The target is an anti-anti-sigma factor from Nonomuraea.

Target sequence: MTSYGDSPASTPEPGSCEYVVAVLYLDDHLRITYTPRPSSAAVRLIGELDAANHRAAADTLRRAGRDDDPLVIDCEHLDFVDVAGLRMLIDLCRDGRARIANPPAQLLRLLHLVGLALP

Starting nanobody, numbered sequentially along its chain: QLQLVESGGGLVQAGGSMRLSCAASGSISNSIMGWHRQAPGKQRELVAAILDDLTNADDSVKGRFTISRDNTKNTVYLQMNSLKVEDTAVYYCARYILSLRNVPEYWGQGTQVTVSS

Modelled complex:
């Protein structure tokens, strides 16, 4: 006897509720992960965005945002951003190519200081 | 440790101009820099900030005040034109740290600007 007969009628559909998380960029200080979604892609910035990696990060983010909707950039676990990294994020948002999600309080403050209002 | 020293304040007639300077003891090239002011009995408020060549100014001073920087001299400036009595305040230079966890700001000691009518 198997446990299938005792399973709820709500057996999950194949592929439902599963996200494929890919690592798009990795160095000693920064990890960028990717979650494809039906409407728009989401990436997560984890660690430090600095002068050594901001160009590679920018290229990574531009490639990830290939659909018509703005790329969602989750910054919840972003620990550090230098001037170049912050400027890169601002430019992506002003171009309409990206939207920042879950900014740490200090990131939100820095963005407001320089005149960027988040939706 | 970074030190910020403001200078250039003083007494000025309404309608006049004044330029404040903020000399930093170290490099400011990888920093957001700003000017704040505190009038008597009021909270300290943002006047202007600069990131790289991107500037922002409070609505109350737009068109009259301009922030700028010279990274080779580690100095930030505030050019104040068309001064009004309500601009009277102590003006503070600030450096904003870019760590996003728990970061203190660096502040200068302030310079008094007094605008007389």

All structures and shifts in binding described here are computed predictions, with no measurement to confirm them.

Trial 1 makes the replacement S99G in the binder's CDR3 and scores level with the starting design, which remains the parent. Serine and glycine both only graze target D79, F80 and Q106, so the serine hydroxyl seems to contribute little.

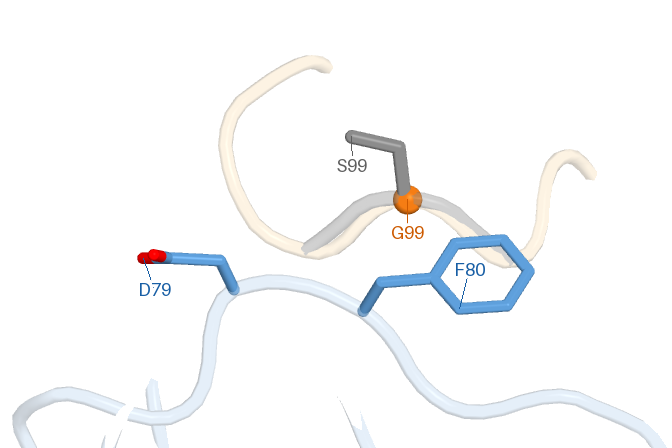
S99G beside target D79 and F80, with the old side chain gray, the new one orange and target residues blue. In every panel, a dashed line is a polar contact in that particular model; a bond that most other predictions lack is treated as absent in the text.

Trial 2 combines N30G in CDR1 with S99A, and predicted affinity falls. Glycine gives up the asparagine's packing against target V83 and its hydrogen bond to that backbone, while alanine stays as peripheral as serine. Binder D52 and L54 also lose contacts. Position 30 is the likelier cause, though it is not isolated.

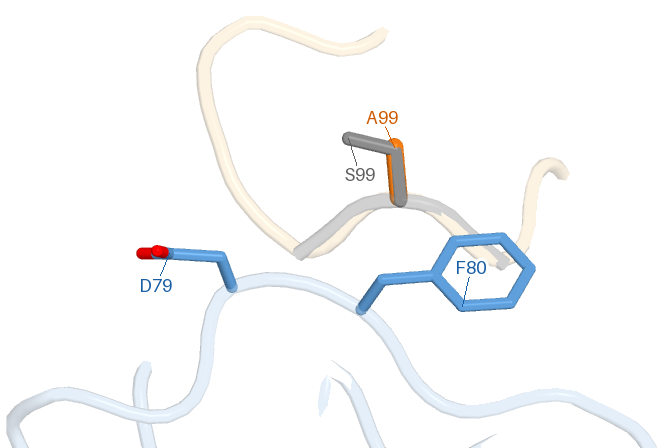
S99A near target D79 and F80.

Trial 3, V103P in CDR3, ranks higher and becomes the parent. Valine has no consistent partner, whereas proline rests against target Q106. Proline also restricts the backbone, which may help shape the loop. Elsewhere, binder D52 reaches target V83 and binder L54 leaves target R94.

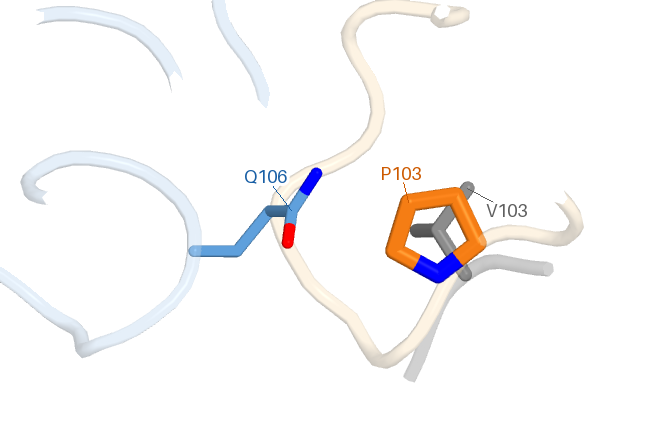
V103P with target Q106.

In trial 4, Y96V in CDR3 scores below the parent. Tyrosine lies against R109 and L113 on a target helix. The shorter valine meets L110 and L113 but misses R109, suggesting that hydrophobicity alone cannot replace the tyrosine's reach.

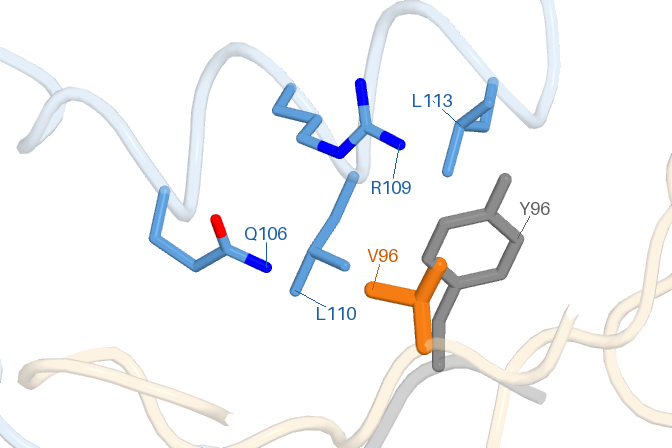
Y96V among target Q106, R109, L110 and L113.

Trial 5 introduces N56Q in CDR2, and predicted affinity falls sharply. Both amides sit against target V114 and G115, but only asparagine hydrogen-bonds to the backbone of L113. The extra methylene probably carries the amide out of position for a partner that has little freedom to follow it.

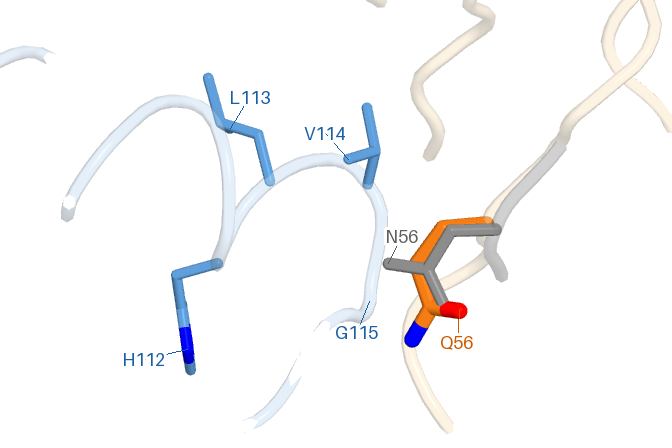
N56Q beside target H112, L113, V114 and G115.

Trial 6 pairs Y96E with L98M in CDR3 and ranks lower. Glutamate forms a salt bridge with target R109 and touches L110 and L113. Methionine keeps the leucine's contacts with target V81, D82 and V83, adding F80 and L110. These gains do not explain the result, although losing the aromatic ring may outweigh them.

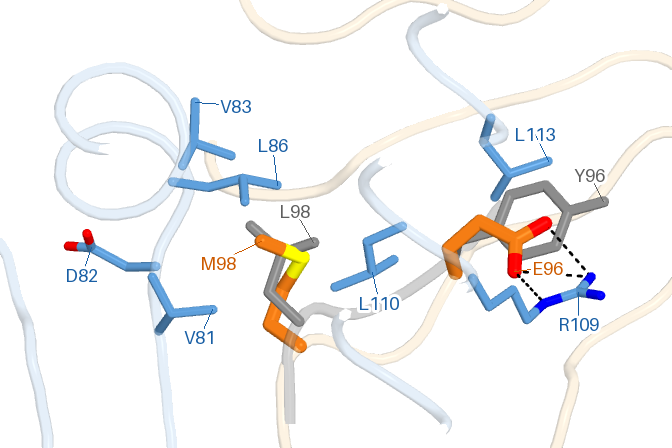
L98M and Y96E with target residues including V81, V83, R109 and L113.

Trial 7, E105Q in CDR3, is predicted to diminish binding. The salt bridge to target R109 gives way to glancing contact with Q106 and R109. Since glutamine is nearly the same size as glutamate, the negative charge appears to be what matters.

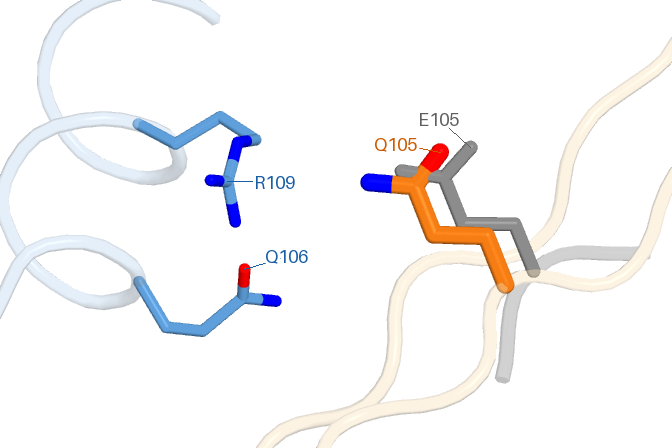
E105Q near target Q106 and R109.

With N30L in trial 8, predicted affinity is lower. In this parent the asparagine only brushes target D82 and V83, and leucine only brushes V83, so the contacts explain little. A hydrophobic side chain may be a poor fit where it finds so little to cover.

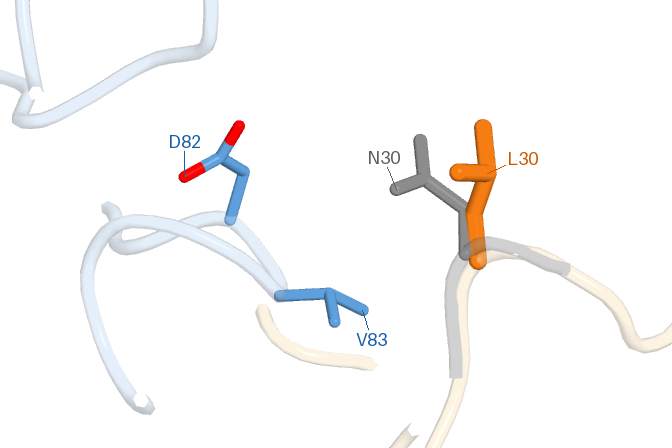
N30L alongside target D82 and V83.

Trial 9 makes I97S and L100M in CDR3, and predicted affinity rises. Isoleucine skims target Q106 and L110, whereas serine's backbone hydrogen-bonds to Q106. Methionine preserves the leucine's backbone bond to target D79 and its packing with L78, V81, Q106 and L107, while exchanging F80 for P104. Its flexible chain may suit this largely hydrophobic patch, but neither replacement is tested alone. Both carry forward.

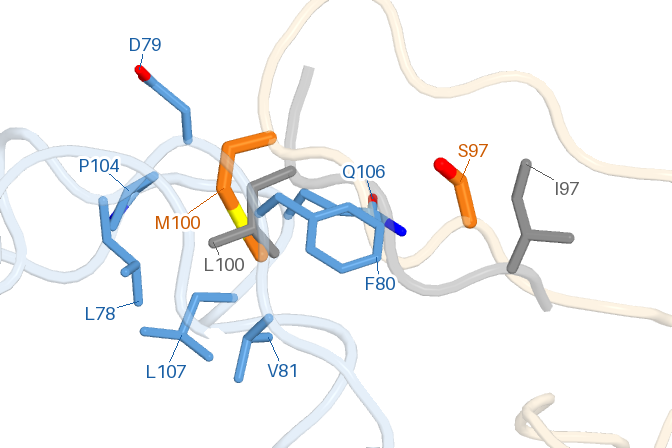
L100M and I97S with target residues including L78, D79, P104 and Q106.

Trial 10, L51I in CDR2 together with Y96F, scores below the parent. Isoleucine retains target V83, L86 and V114 but loses R87, and phenylalanine retains target L113 but loses R109. Either the shifted branch point or the missing hydroxyl could be responsible.

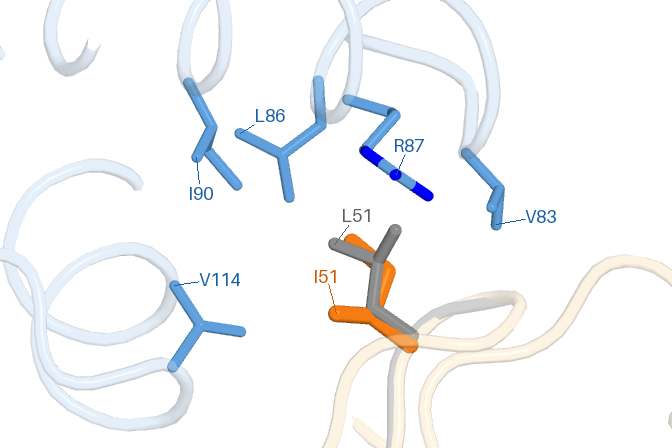
L51I among target V83, L86, R87, I90 and V114.

In trial 11, D52L in CDR2 and S99Y are together predicted to boost binding. Leucine trades the aspartate's salt bridge with target R87 for packing against V83 and R87. Tyrosine settles against target F80, which serine hardly reaches. Both plausibly bury more nonpolar surface, though their shares cannot be separated, and both enter the parent.

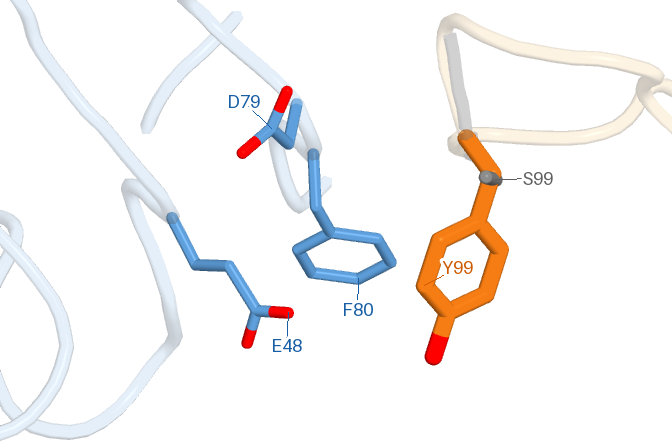
S99Y near target E48, D79 and F80.

Trial 12 combines S29L in CDR1 with S97Y and ranks lower. Binder position 29 still only grazes target V83, and position 97 keeps its backbone bond to target Q106. The larger side chains gain no packing, while binder I32 loses target L110, so the added bulk may disturb the fit nearby.

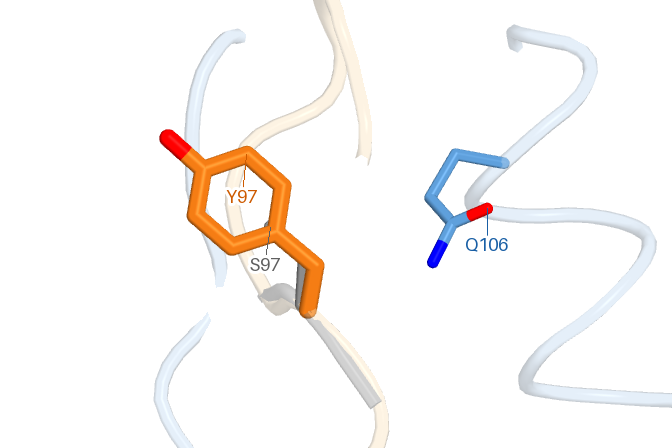
S97Y beside target Q106.

Trial 13 tests Y96F alone, and predicted affinity falls. Tyrosine here spans target R109, L110 and L113, whereas phenylalanine shifts to Q106 and L110. Binder M100 and R101 gain contacts, but binder N30 and L51 lose target V83 and V114, respectively. The hydroxyl may help seat the ring along the helix.

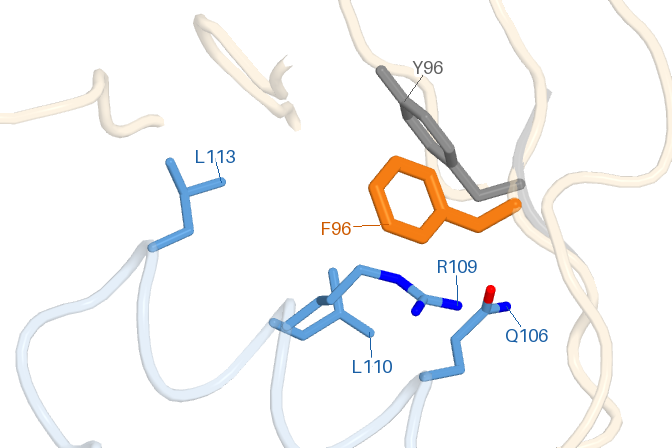
Y96F with target Q106, R109, L110 and L113.

Trial 14, L98H with Y99D, scores far below the parent. Beforehand, both binder residues lean on target F80, and the leucine also contacts D82 and pairs its backbone with V81. The variant cannot be placed reliably on the target, so its contacts are unknown. Polar groups beside F80, or negative charge near target D79, are possible causes.

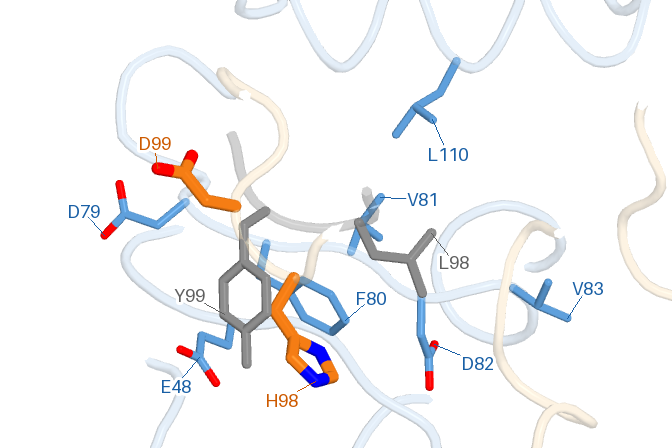
L98H and Y99D with target residues including D79, F80, V81 and D82.

For N56L in trial 15, predicted affinity is much lower. Leucine still touches target L113 and V114, but its side chain cannot hydrogen-bond to the L113 backbone. Contacts rearrange elsewhere too, with binder A49 and L51 losing their hold on this helix. As with glutamine, the large drop accompanies loss of the asparagine's bond, suggesting that both polarity and length matter.

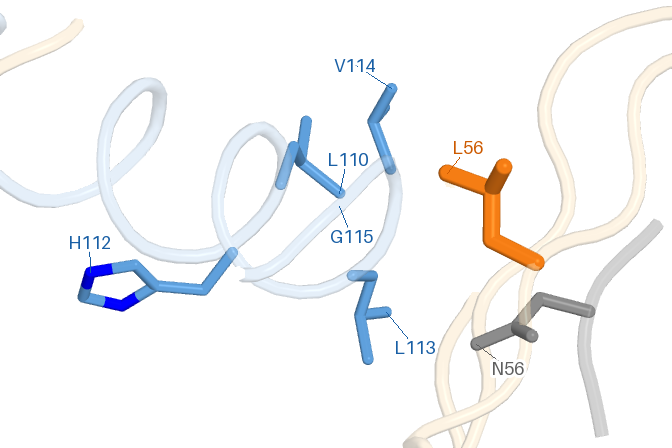
N56L near target L110, H112, L113, V114 and G115.

Trial 16, D53E in CDR2, leaves predicted affinity about unchanged, and the parent stays. Either acid forms a salt bridge with target R87, whose flexible side chain can presumably accommodate the extra length.

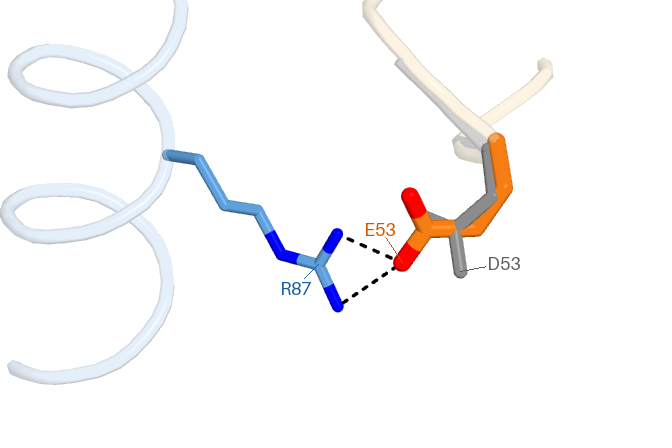
D53E with target R87.

Trial 17 makes D53S and L54T, ranks alongside the parent and is not kept. Serine gives up the salt bridge with target R87, while threonine swaps the leucine's contact with target I90 for a hydrogen bond to R87. The new bond may offset the losses, or these positions may simply matter little.

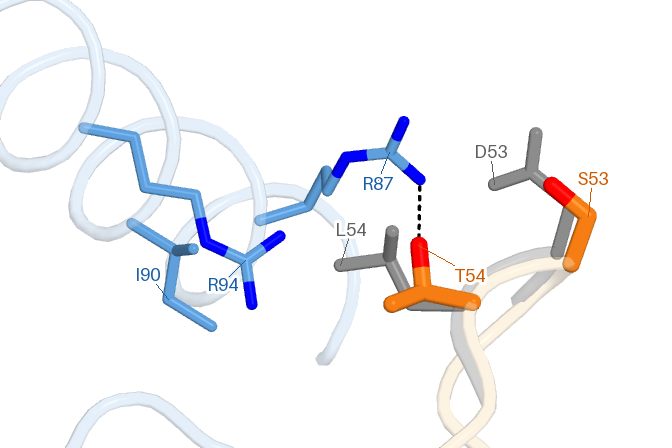
L54T and D53S beside target R87, I90 and R94.

In trial 18, P103T scores about the same as the parent, so proline is retained. Threonine has no lasting contact with target Q106, and binder N30 loses target V83, at no apparent cost. The Q106 contact therefore seems insufficient to explain proline's advantage over valine, and a rigid ring does not appear essential either.

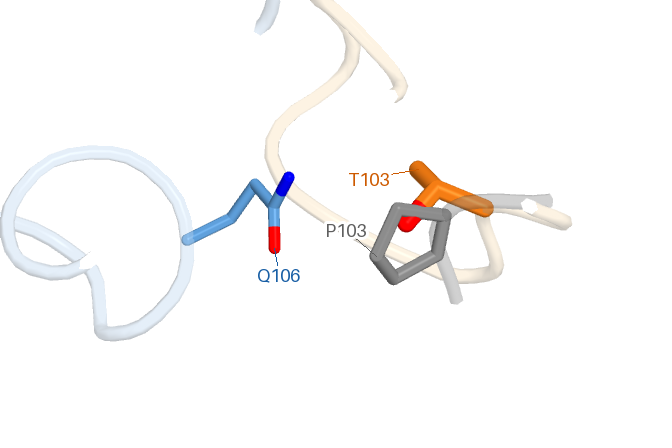
P103T near target Q106.

The best design overall comes from trial 11. It carries D52L, I97S, S99Y, L100M and V103P, and ranks far higher than the start.

Final sequence: QLQLVESGGGLVQAGGSMRLSCAASGSISNSIMGWHRQAPGKQRELVAAILLDLTNADDSVKGRFTISRDNTKNTVYLQMNSLKVEDTAVYYCARYSLYMRNPPEYWGQGTQVTVSS

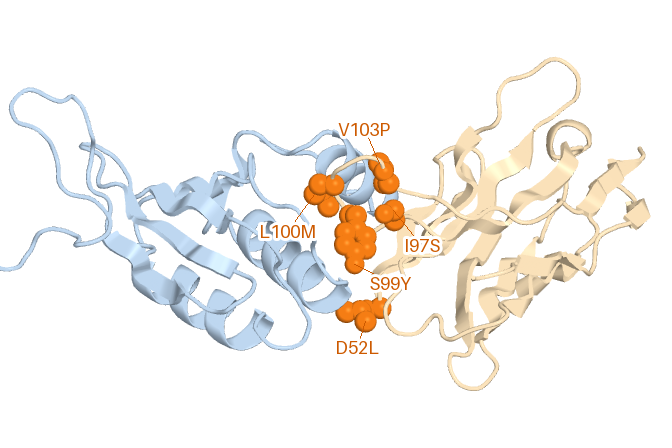
The whole final complex, with the target pale blue, the binder pale orange and side chains that differ from the start as orange spheres.

The predictions favor a binder that holds the target's R109–V114 helix with specific chemistry: asparagine at 56 for the L113 backbone, tyrosine at 96 along the helix face, and a negative charge at 105 for R109. Along the target's L78–D82 loop they favor hydrophobic or aromatic side chains, namely binder L98, Y99 and M100, supported by backbone hydrogen bonds. Binder L51 and L52 cover the target helix around R87, and binder N30 meets target V83. The preferences at binder 51, 52 and 97–100 rest on paired replacements and are less certain, while 53, 54 and 103 tolerate some variation.

The predictions disfavor lengthening or removing the binder's amide at 56, replacing Y96 or N30, and neutralizing E105. They also argue against adding bulk at 29 and 97 together, or putting histidine and aspartate in place of the hydrophobic pair facing target F80.